Student: A tyrosine lies on one of the strands at this site in antibiotic biosynthesis monooxygenase from Enterobacterales. How does our 75-residue minibinder meet it?

The target sequence is: MTHPHGMLFVATNVAAEDEADFNQWYDHEHVAERVAIDGFLSGTRYQALDAERKYLGLYETRSLETFTSADYYAAFTRQTPWSVKNLERMITPVHRVCAITQQHGQGSGSHLAVLTL

The starting binder is: MEVLVKKTFTDDKGNTLDLLLEKDENGNIYMYVIGRTPEGEPLSDKAESPFFLEAKKYLDERGYDVDVFRKLPNQ

Here is the predicted structure of the unmutated complex.
């Protein structure tokens, strides 16, 4: 019997003048740092076509226990100066720790729709 | 399954986008968004942004909270 996978859902806005550095940081350092945490399986970035928050990161994890692990906690206590700078640039960010309770179909497209109930 | 929303969008090239929102007996909601060319081939690799914005507008008008994104390339 398998445990449900976890998901970290991170959505945020960033001021226009900060977007260039924010995207460089996210693309070249941040996703890789998160995916390197034990228990993280993948990380994918999205940009809004129409959403309250322009930038979304989705990370899949082995289970919900990843989010209470020592390795997960350690990632927040050892952040680079570049990360400290860009995390502070997030405007009204949302972080959600989720369990993937059901999954239907396969594959991944070029677009994502997120329905909130 | 209870069907909450069922709508097909068509563009001027004959592509279609089928939107289906269903609710099962346990109250779980499922959303399916299926795009096809006129030949019936999947649109998933060639999805058009206007289709997704149109689908979002349709759902917004019916009180659903839907956000739409494009995947960013990475590694």
């Amino acid at each position: 019997m398998t445990h449900p996978h976890g998901m970290l859902f991170v959505a945020t806005n960033v001021a226009a003048e900060d977007e260039a550095d924010f995207n460089q940081w996210y693309d070249h350092e941040h996703v890789a740092e998160r995916v390197a945490i034990d228990g993280f399986l993948s990380g994918t970035r999205y940009q809004a076509l129409d959403a309250e928050r322009k930038y979304l990161g989705l990370y899949e994890t082995r289970s919900l226990e990843t989010f209470t692990s020592a390795d997960y906690y350690a990632a927040f206590t050892r952040q680079t100066p570049w990360s400290v700078k860009n995390l502070e640039r997030m405007i009204t960010p949302v972080h959600r720790v989720c369990a993937i309770t059901q999954q239907h179909g396969q594959g991944s497209g070029s677009h994502l729709a997120v329905l909130t109930l | 399954m209870e069907v909450l929303v069922k709508k097909t969008f068509t563009d001027d090239k004959g592509n279609t986008l089928d939107l289906l929102l269903e609710k099962d007996e346990n109250g779980n909601i499922y959303m399916y968004v299926i795009g096809r060319t006129p030949e019936g081939e999947p649109l998933s690799d060639k999805a058009e942004s206007p289709f997704f914005l149109e689908a979002k507008k349709y759902l917004d008008e019916r009180g659903y909270d839907v956000d739409v994104f494009r995947k960013l390339p990475n590694q």

Tutor: That is the target's Tyr46, touched by the binder's Phe69, Lys71 and Leu72. The binder's fourth strand makes backbone hydrogen bonds to target strands on both sides, while its third strand and helix add side-chain contacts. All structures and binding effects here are inferred by computation, not observed.

Student: What does V66E do in the fourth strand?

Tutor: It ranks worse than the parent sequence, our best design so far. Valine rests against the target's Leu115, whereas glutamate touches Ala113 instead. A charged group probably suits this nonpolar patch poorly.

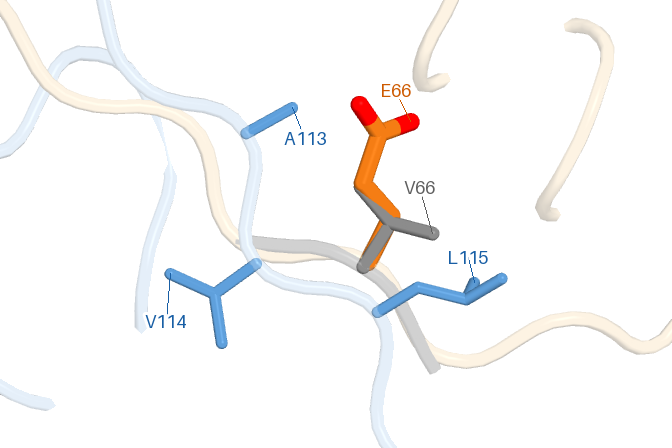
V66E is shown near target Ala113, Val114 and Leu115, with the old side chain gray, the new one orange and target residues blue. Dashes in these pictures mark polar contacts in a single prediction; the description keeps to bonds found in a majority of the models.

Student: And the replacement L53A, in the helix?

Tutor: Predicted binding is weaker. Leucine reaches the target's Leu49 and Asp50, but alanine holds no lasting contact, presumably because it is too short. Binder Tyr30 also loses its hydrogen bond to target Gln102.

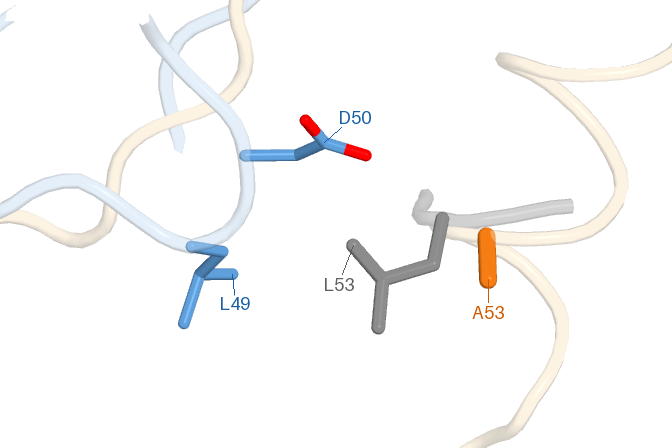
L53A is shown with target Leu49 and Asp50.

Student: What about A47L, earlier in that helix?

Tutor: It is predicted to be tolerated, with little change in rank. Both side chains only graze the target's His111, so the extra bulk finds no use. Alanine stays.

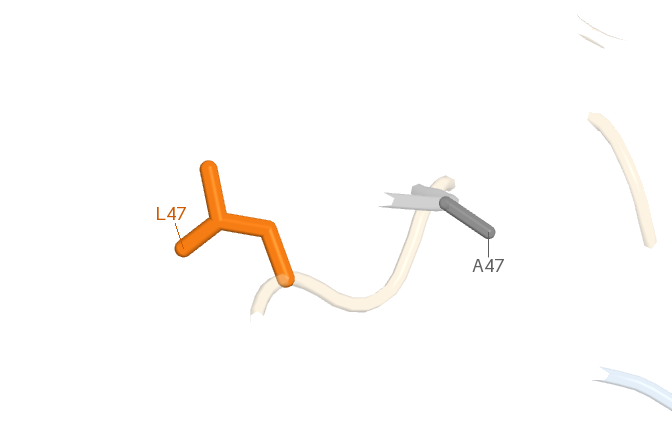
A47L is shown with the old binder overlaid on the new pose and no target residue near enough to draw.

Student: How does the helix mutant K56L fare?

Tutor: It ranks far worse. Lysine lies against the target's Asp50, and with leucine no reliable pose emerges. Losing a positive charge beside that acid may be responsible, but there are no new contacts to examine.

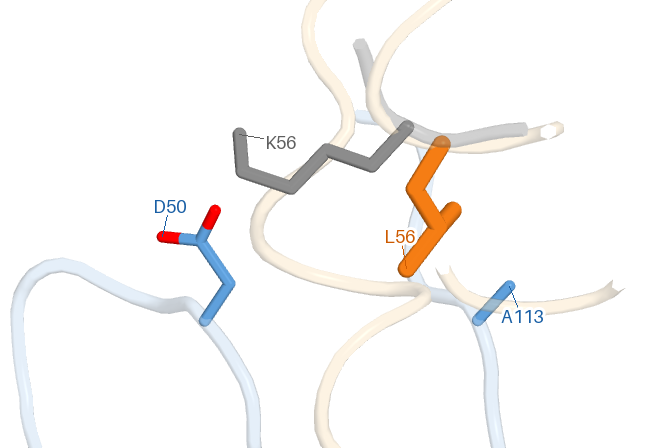
K56L is overlaid on the earlier design's pose, beside target Asp50 and Ala113.

Student: And R70L, in the fourth strand?

Tutor: The computed effect is about neutral. Leucine keeps arginine's backbone hydrogen bond to target Gln47 and its contact with His111, and also reaches Leu49. Binder Ser49 gains a hydrogen bond to target His111, while binder Leu53 leaves target Asp50. The positive charge seems dispensable, though the parent sequence keeps it.

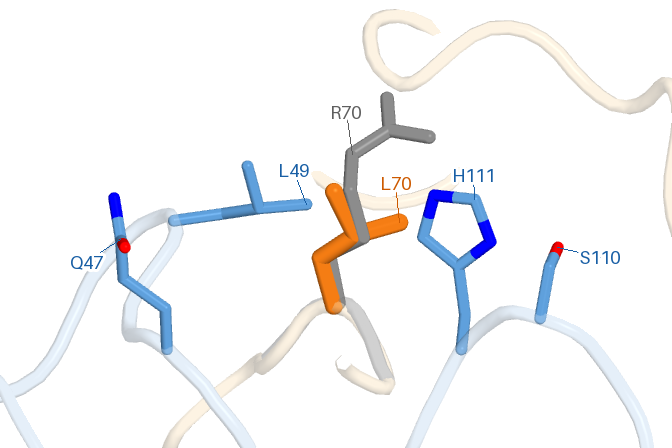
R70L is shown among target Gln47, Leu49, Ser110 and His111.

Student: Back in the helix, what comes of L53T?

Tutor: This mutant ranks about level with the parent sequence and is not kept. Threonine only brushes the target's Leu49 and Asp50, but binder Phe52 now touches that leucine, perhaps making up for the smaller side chain.

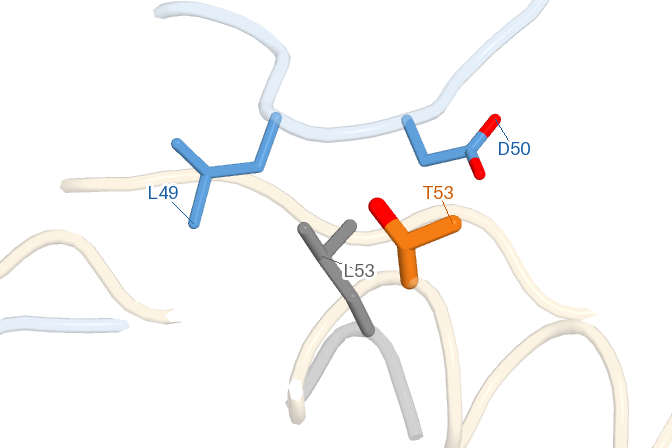
L53T appears beside target Leu49 and Asp50.

Student: What happens with K56Y?

Tutor: It is computed to be unfavorable. Tyrosine gives up lysine's contact with target Asp50 and finds no stable partner. Although binder Ser49 gains a hydrogen bond to target His111, binder Leu53 and Val66 lose their respective contacts with target Asp50 and Leu115. An aromatic ring appears a poor substitute for the flexible, charged chain.

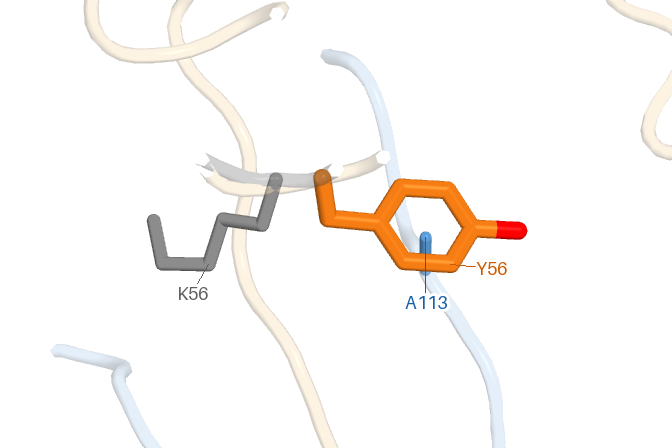
K56Y is shown near target Ala113, with the old binder overlaid on the new pose.

Student: How about V68H, in the middle of the fourth strand?

Tutor: It ranks worse. Valine touches target Leu49 and pairs its backbone with Leu49 and Asp50. Histidine adds contact with target Ala113 and hydrogen bonds to Asp50, but loses the backbone-to-backbone bond with that aspartate. Binder Leu53 also leaves target Leu49, and binder Asp67 comes near the like-charged Asp50. Those costs may outweigh the gains, which include binder Arg70 bonding to target Gln47.

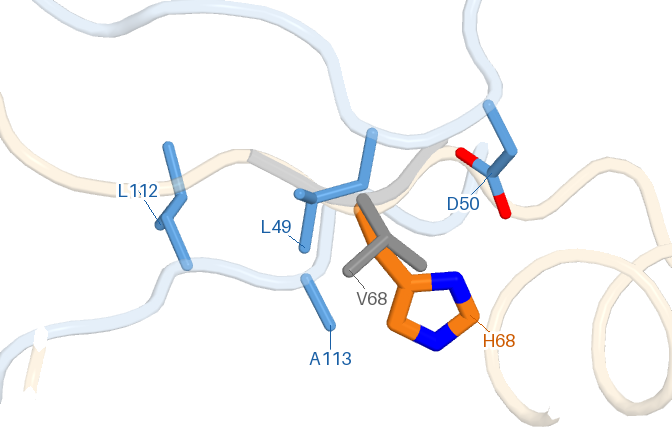
V68H is shown with target Leu49, Asp50, Leu112 and Ala113.

Student: What does L21A do in the second strand?

Tutor: The replacement is predicted to be damaging. Leucine only skims the target's Leu115, and alanine has no persistent contact. Binder Val66 loses its hold on Leu115 too, and binder Tyr30 its bond to target Gln102, so the leucine may support other interface residues.

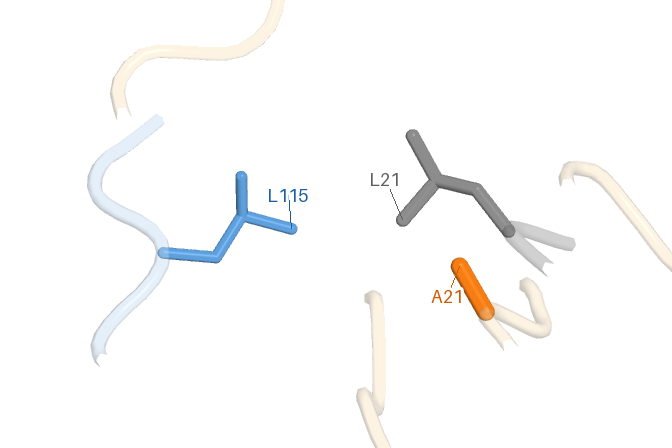
L21A appears next to target Leu115.

Student: And A47G in the helix?

Tutor: Predicted binding is essentially unchanged. Glycine, like alanine, sits at the fringe of target His111, while binder Arg70 adds side-chain contact with target Gln47. Size seems to matter little here, and alanine remains.

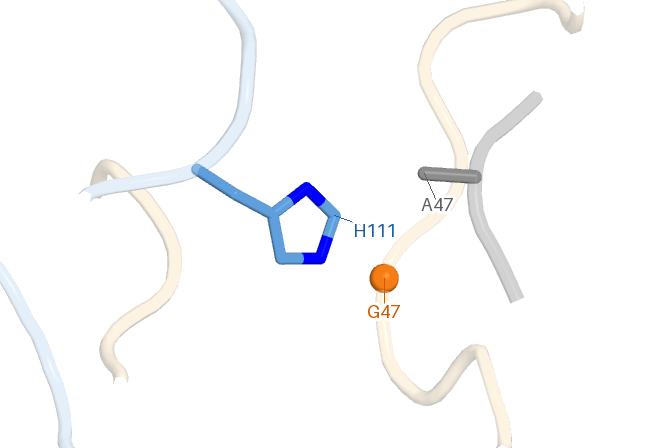
A47G is shown near target His111, with the old binder overlaid on the new pose.

Student: What about N28L, in the third strand?

Tutor: It ranks far better and becomes the parent sequence. Asparagine hardly reaches the target's Gln102, whereas leucine settles against it, plausibly covering the nonpolar part of its side chain. In the binder's helix, Asp45 gains a hydrogen bond to target Ser110, and Glu48 bonds to both Ser110 and His111, although Leu53 loses target Asp50. The benefit may therefore come partly from how the whole binder sits.

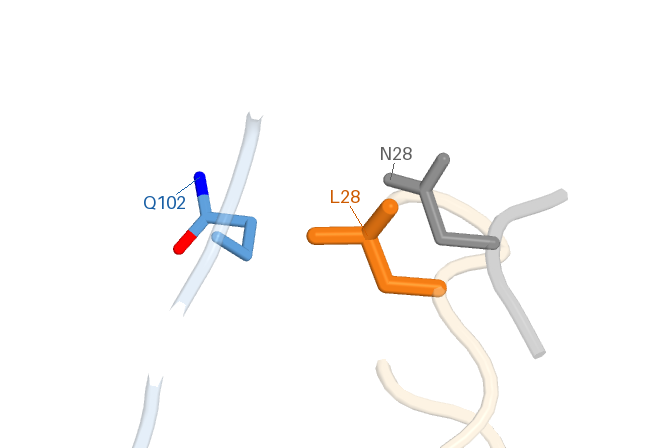
N28L is shown beside target Gln102.

Student: With Leu28 in place, how does L53Y do?

Tutor: Predicted binding is much weaker. Tyrosine touches target Leu49 just as leucine does, and binder Gln75 gains contact with target Asp27. However, binder Asp45 and Glu48 lose their hydrogen bonds to target Ser110 and His111. The large ring may nudge the helix out of position.

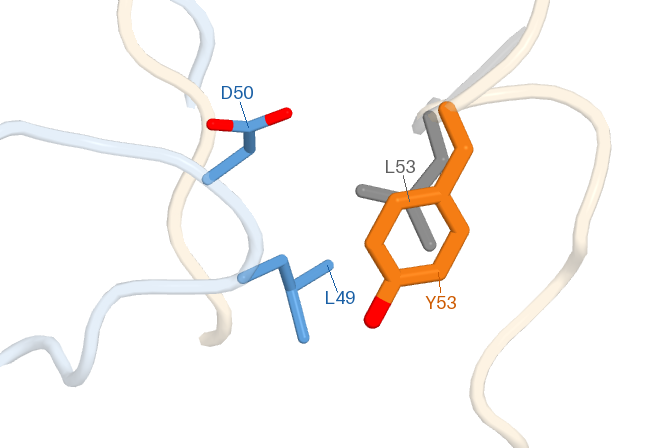
L53Y appears with target Leu49 and Asp50.

Student: And K56N?

Tutor: It is computed to be strongly unfavorable. Asparagine hydrogen-bonds to target Asp50, where lysine rests against it, but binder Met31 loses target Ala113 and binder Ser49 loses target Leu49. Like leucine and tyrosine, asparagine is uncharged, which suggests that lysine's charge, perhaps with its reach, is what counts.

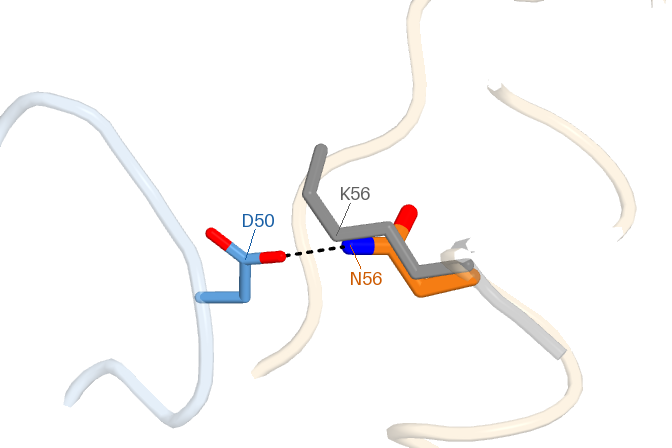
K56N is shown next to target Asp50.

Student: What is the outcome of S49A, in the helix?

Tutor: It is predicted to be advantageous and joins N28L in the parent sequence. Serine touches the target's Leu49 and His111 and hydrogen-bonds to the histidine. Alanine keeps only the packing against His111, and binder Lys71 loses its bond to target Ser108. The contacts don't explain the gain, though alanine generally favors a helix and is less costly to bury than serine.

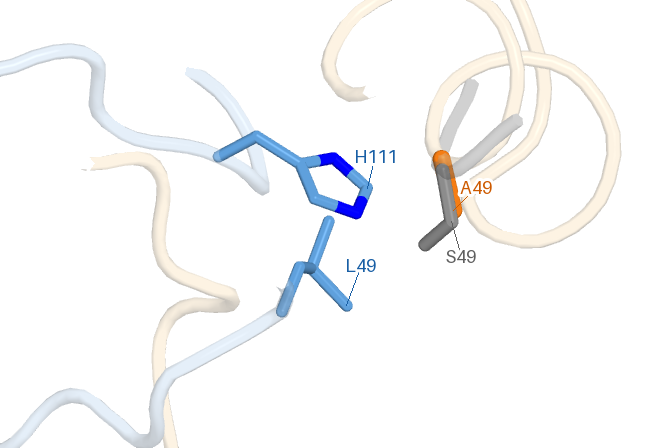
S49A appears beside target Leu49 and His111.

Student: How does D67E compare, in the fourth strand?

Tutor: It ranks about the same, so aspartate stays. Both acids touch target Ala51 and pair their backbone with Val114. The longer glutamate bonds to the backbone of target Glu52 but also approaches its negative charge, and these effects may cancel. Binder Lys71 regains its bond to target Ser108, while binder Leu28 loses target Gln102.

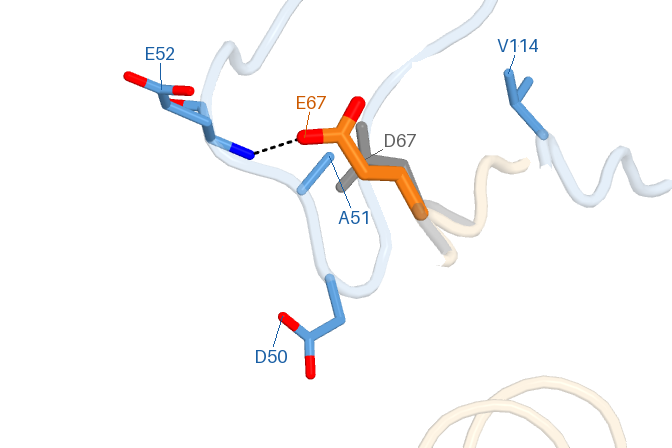
D67E is shown with target Asp50, Ala51, Glu52 and Val114.

Student: What about the neighboring replacement, V68S?

Tutor: Predicted binding is weaker. In this parent sequence, valine lies against target Leu49, Asp50 and Ala113. Serine preserves the backbone bonds but packs only against Leu49. Taken with the histidine mutant, this suggests a preference for a compact, nonpolar side chain.

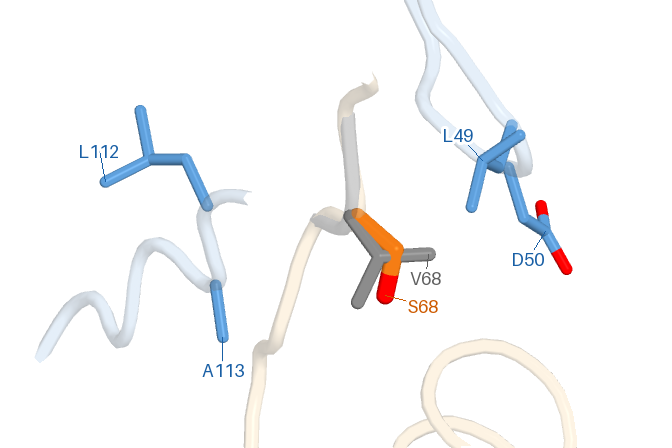
V68S appears among target Leu49, Asp50, Leu112 and Ala113.

Student: And D65T, where that strand begins?

Tutor: It is computed to be neutral and is not carried forward. Threonine, like aspartate, touches target Thr116 and makes a backbone hydrogen bond with it. The main chain probably matters more here than the charge.

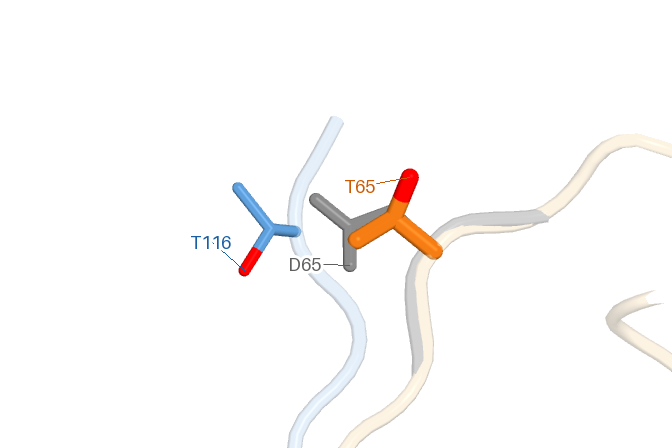
D65T is shown beside target Thr116.

Student: What does L72I do, in the loop after the strand?

Tutor: It is predicted to be tolerated, without a clear gain, so leucine remains. Both isomers lie against target Arg45, Tyr46 and Gln47 and keep the backbone bond to Arg45. That surface appears to accept either branching pattern.

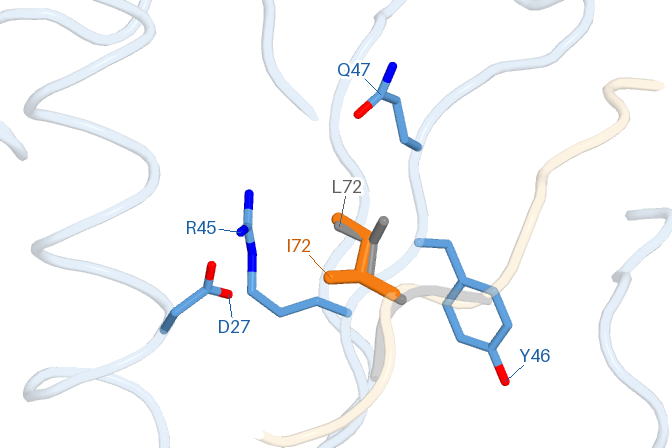
L72I is shown with target Asp27, Arg45, Tyr46 and Gln47.

Student: How does R70D fare?

Tutor: It ranks far worse. Arginine pairs its backbone with target Gln47 and touches Leu49 and His111, but the aspartate mutant has no dependable pose. Since leucine is tolerated in the starting design, lost positive charge alone is an unlikely cause. A short acid may cover this surface poorly, and aspartate is also a weak strand former.

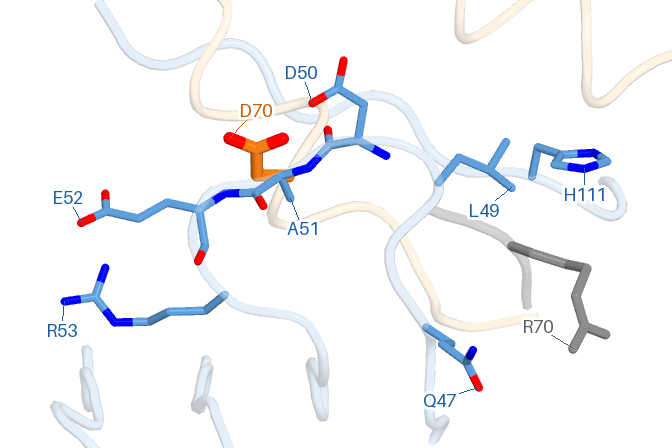
R70D is overlaid on the earlier design's pose, near target residues including Gln47, Leu49, Asp50 and His111.

Student: Which design is best overall?

Tutor: The one carrying N28L and S49A. It ranks far better than the start, and its interface is predicted with confidence.

Its sequence is: MEVLVKKTFTDDKGNTLDLLLEKDENGLIYMYVIGRTPEGEPLSDKAEAPFFLEAKKYLDERGYDVDVFRKLPNQ

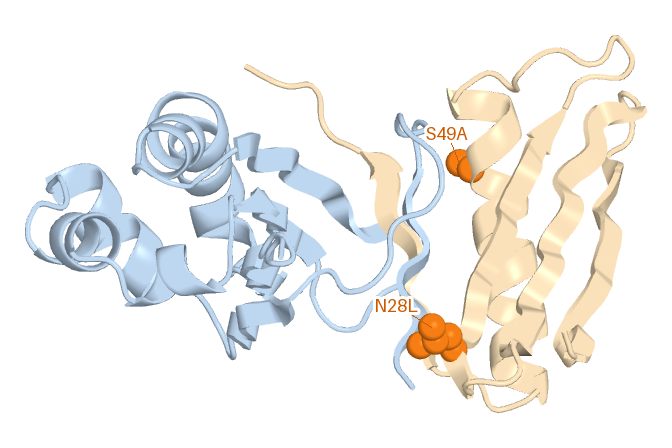
The final complex shows the target in pale blue and the binder in pale orange, with the changed side chains as orange spheres.

Student: So what does this target want from a binder?

Tutor: The predictions favor a binder whose residues 65 to 72 pair by their backbone with target Arg45 to Asp50 on one side and Ser110 to Thr116 on the other. Binder Phe69, never varied, lies among target residues that include Tyr46, Leu112 and Val114. Nonpolar Val66, Val68 and Leu21 of the binder suit the surface around target Leu49, Ala113 and Leu115.

Beyond that, they favor the binder's Leu28 against target Gln102, a small Ala49 against target His111 and a positive Lys56 beside target Asp50, with the helix placed so that Asp45 and Glu48 can bond to the target's Ser110 and His111. Binder position 53 takes a medium side chain such as leucine or threonine, and position 70 takes arginine or leucine. Positions 47, 65, 67 and 72 accept the replacements tried.

The changes computed to be unfavorable, and so worth avoiding, are an acid at binder position 66 or 70, histidine or serine at 68, alanine at 21, alanine or tyrosine at 53, and an uncharged side chain at 56.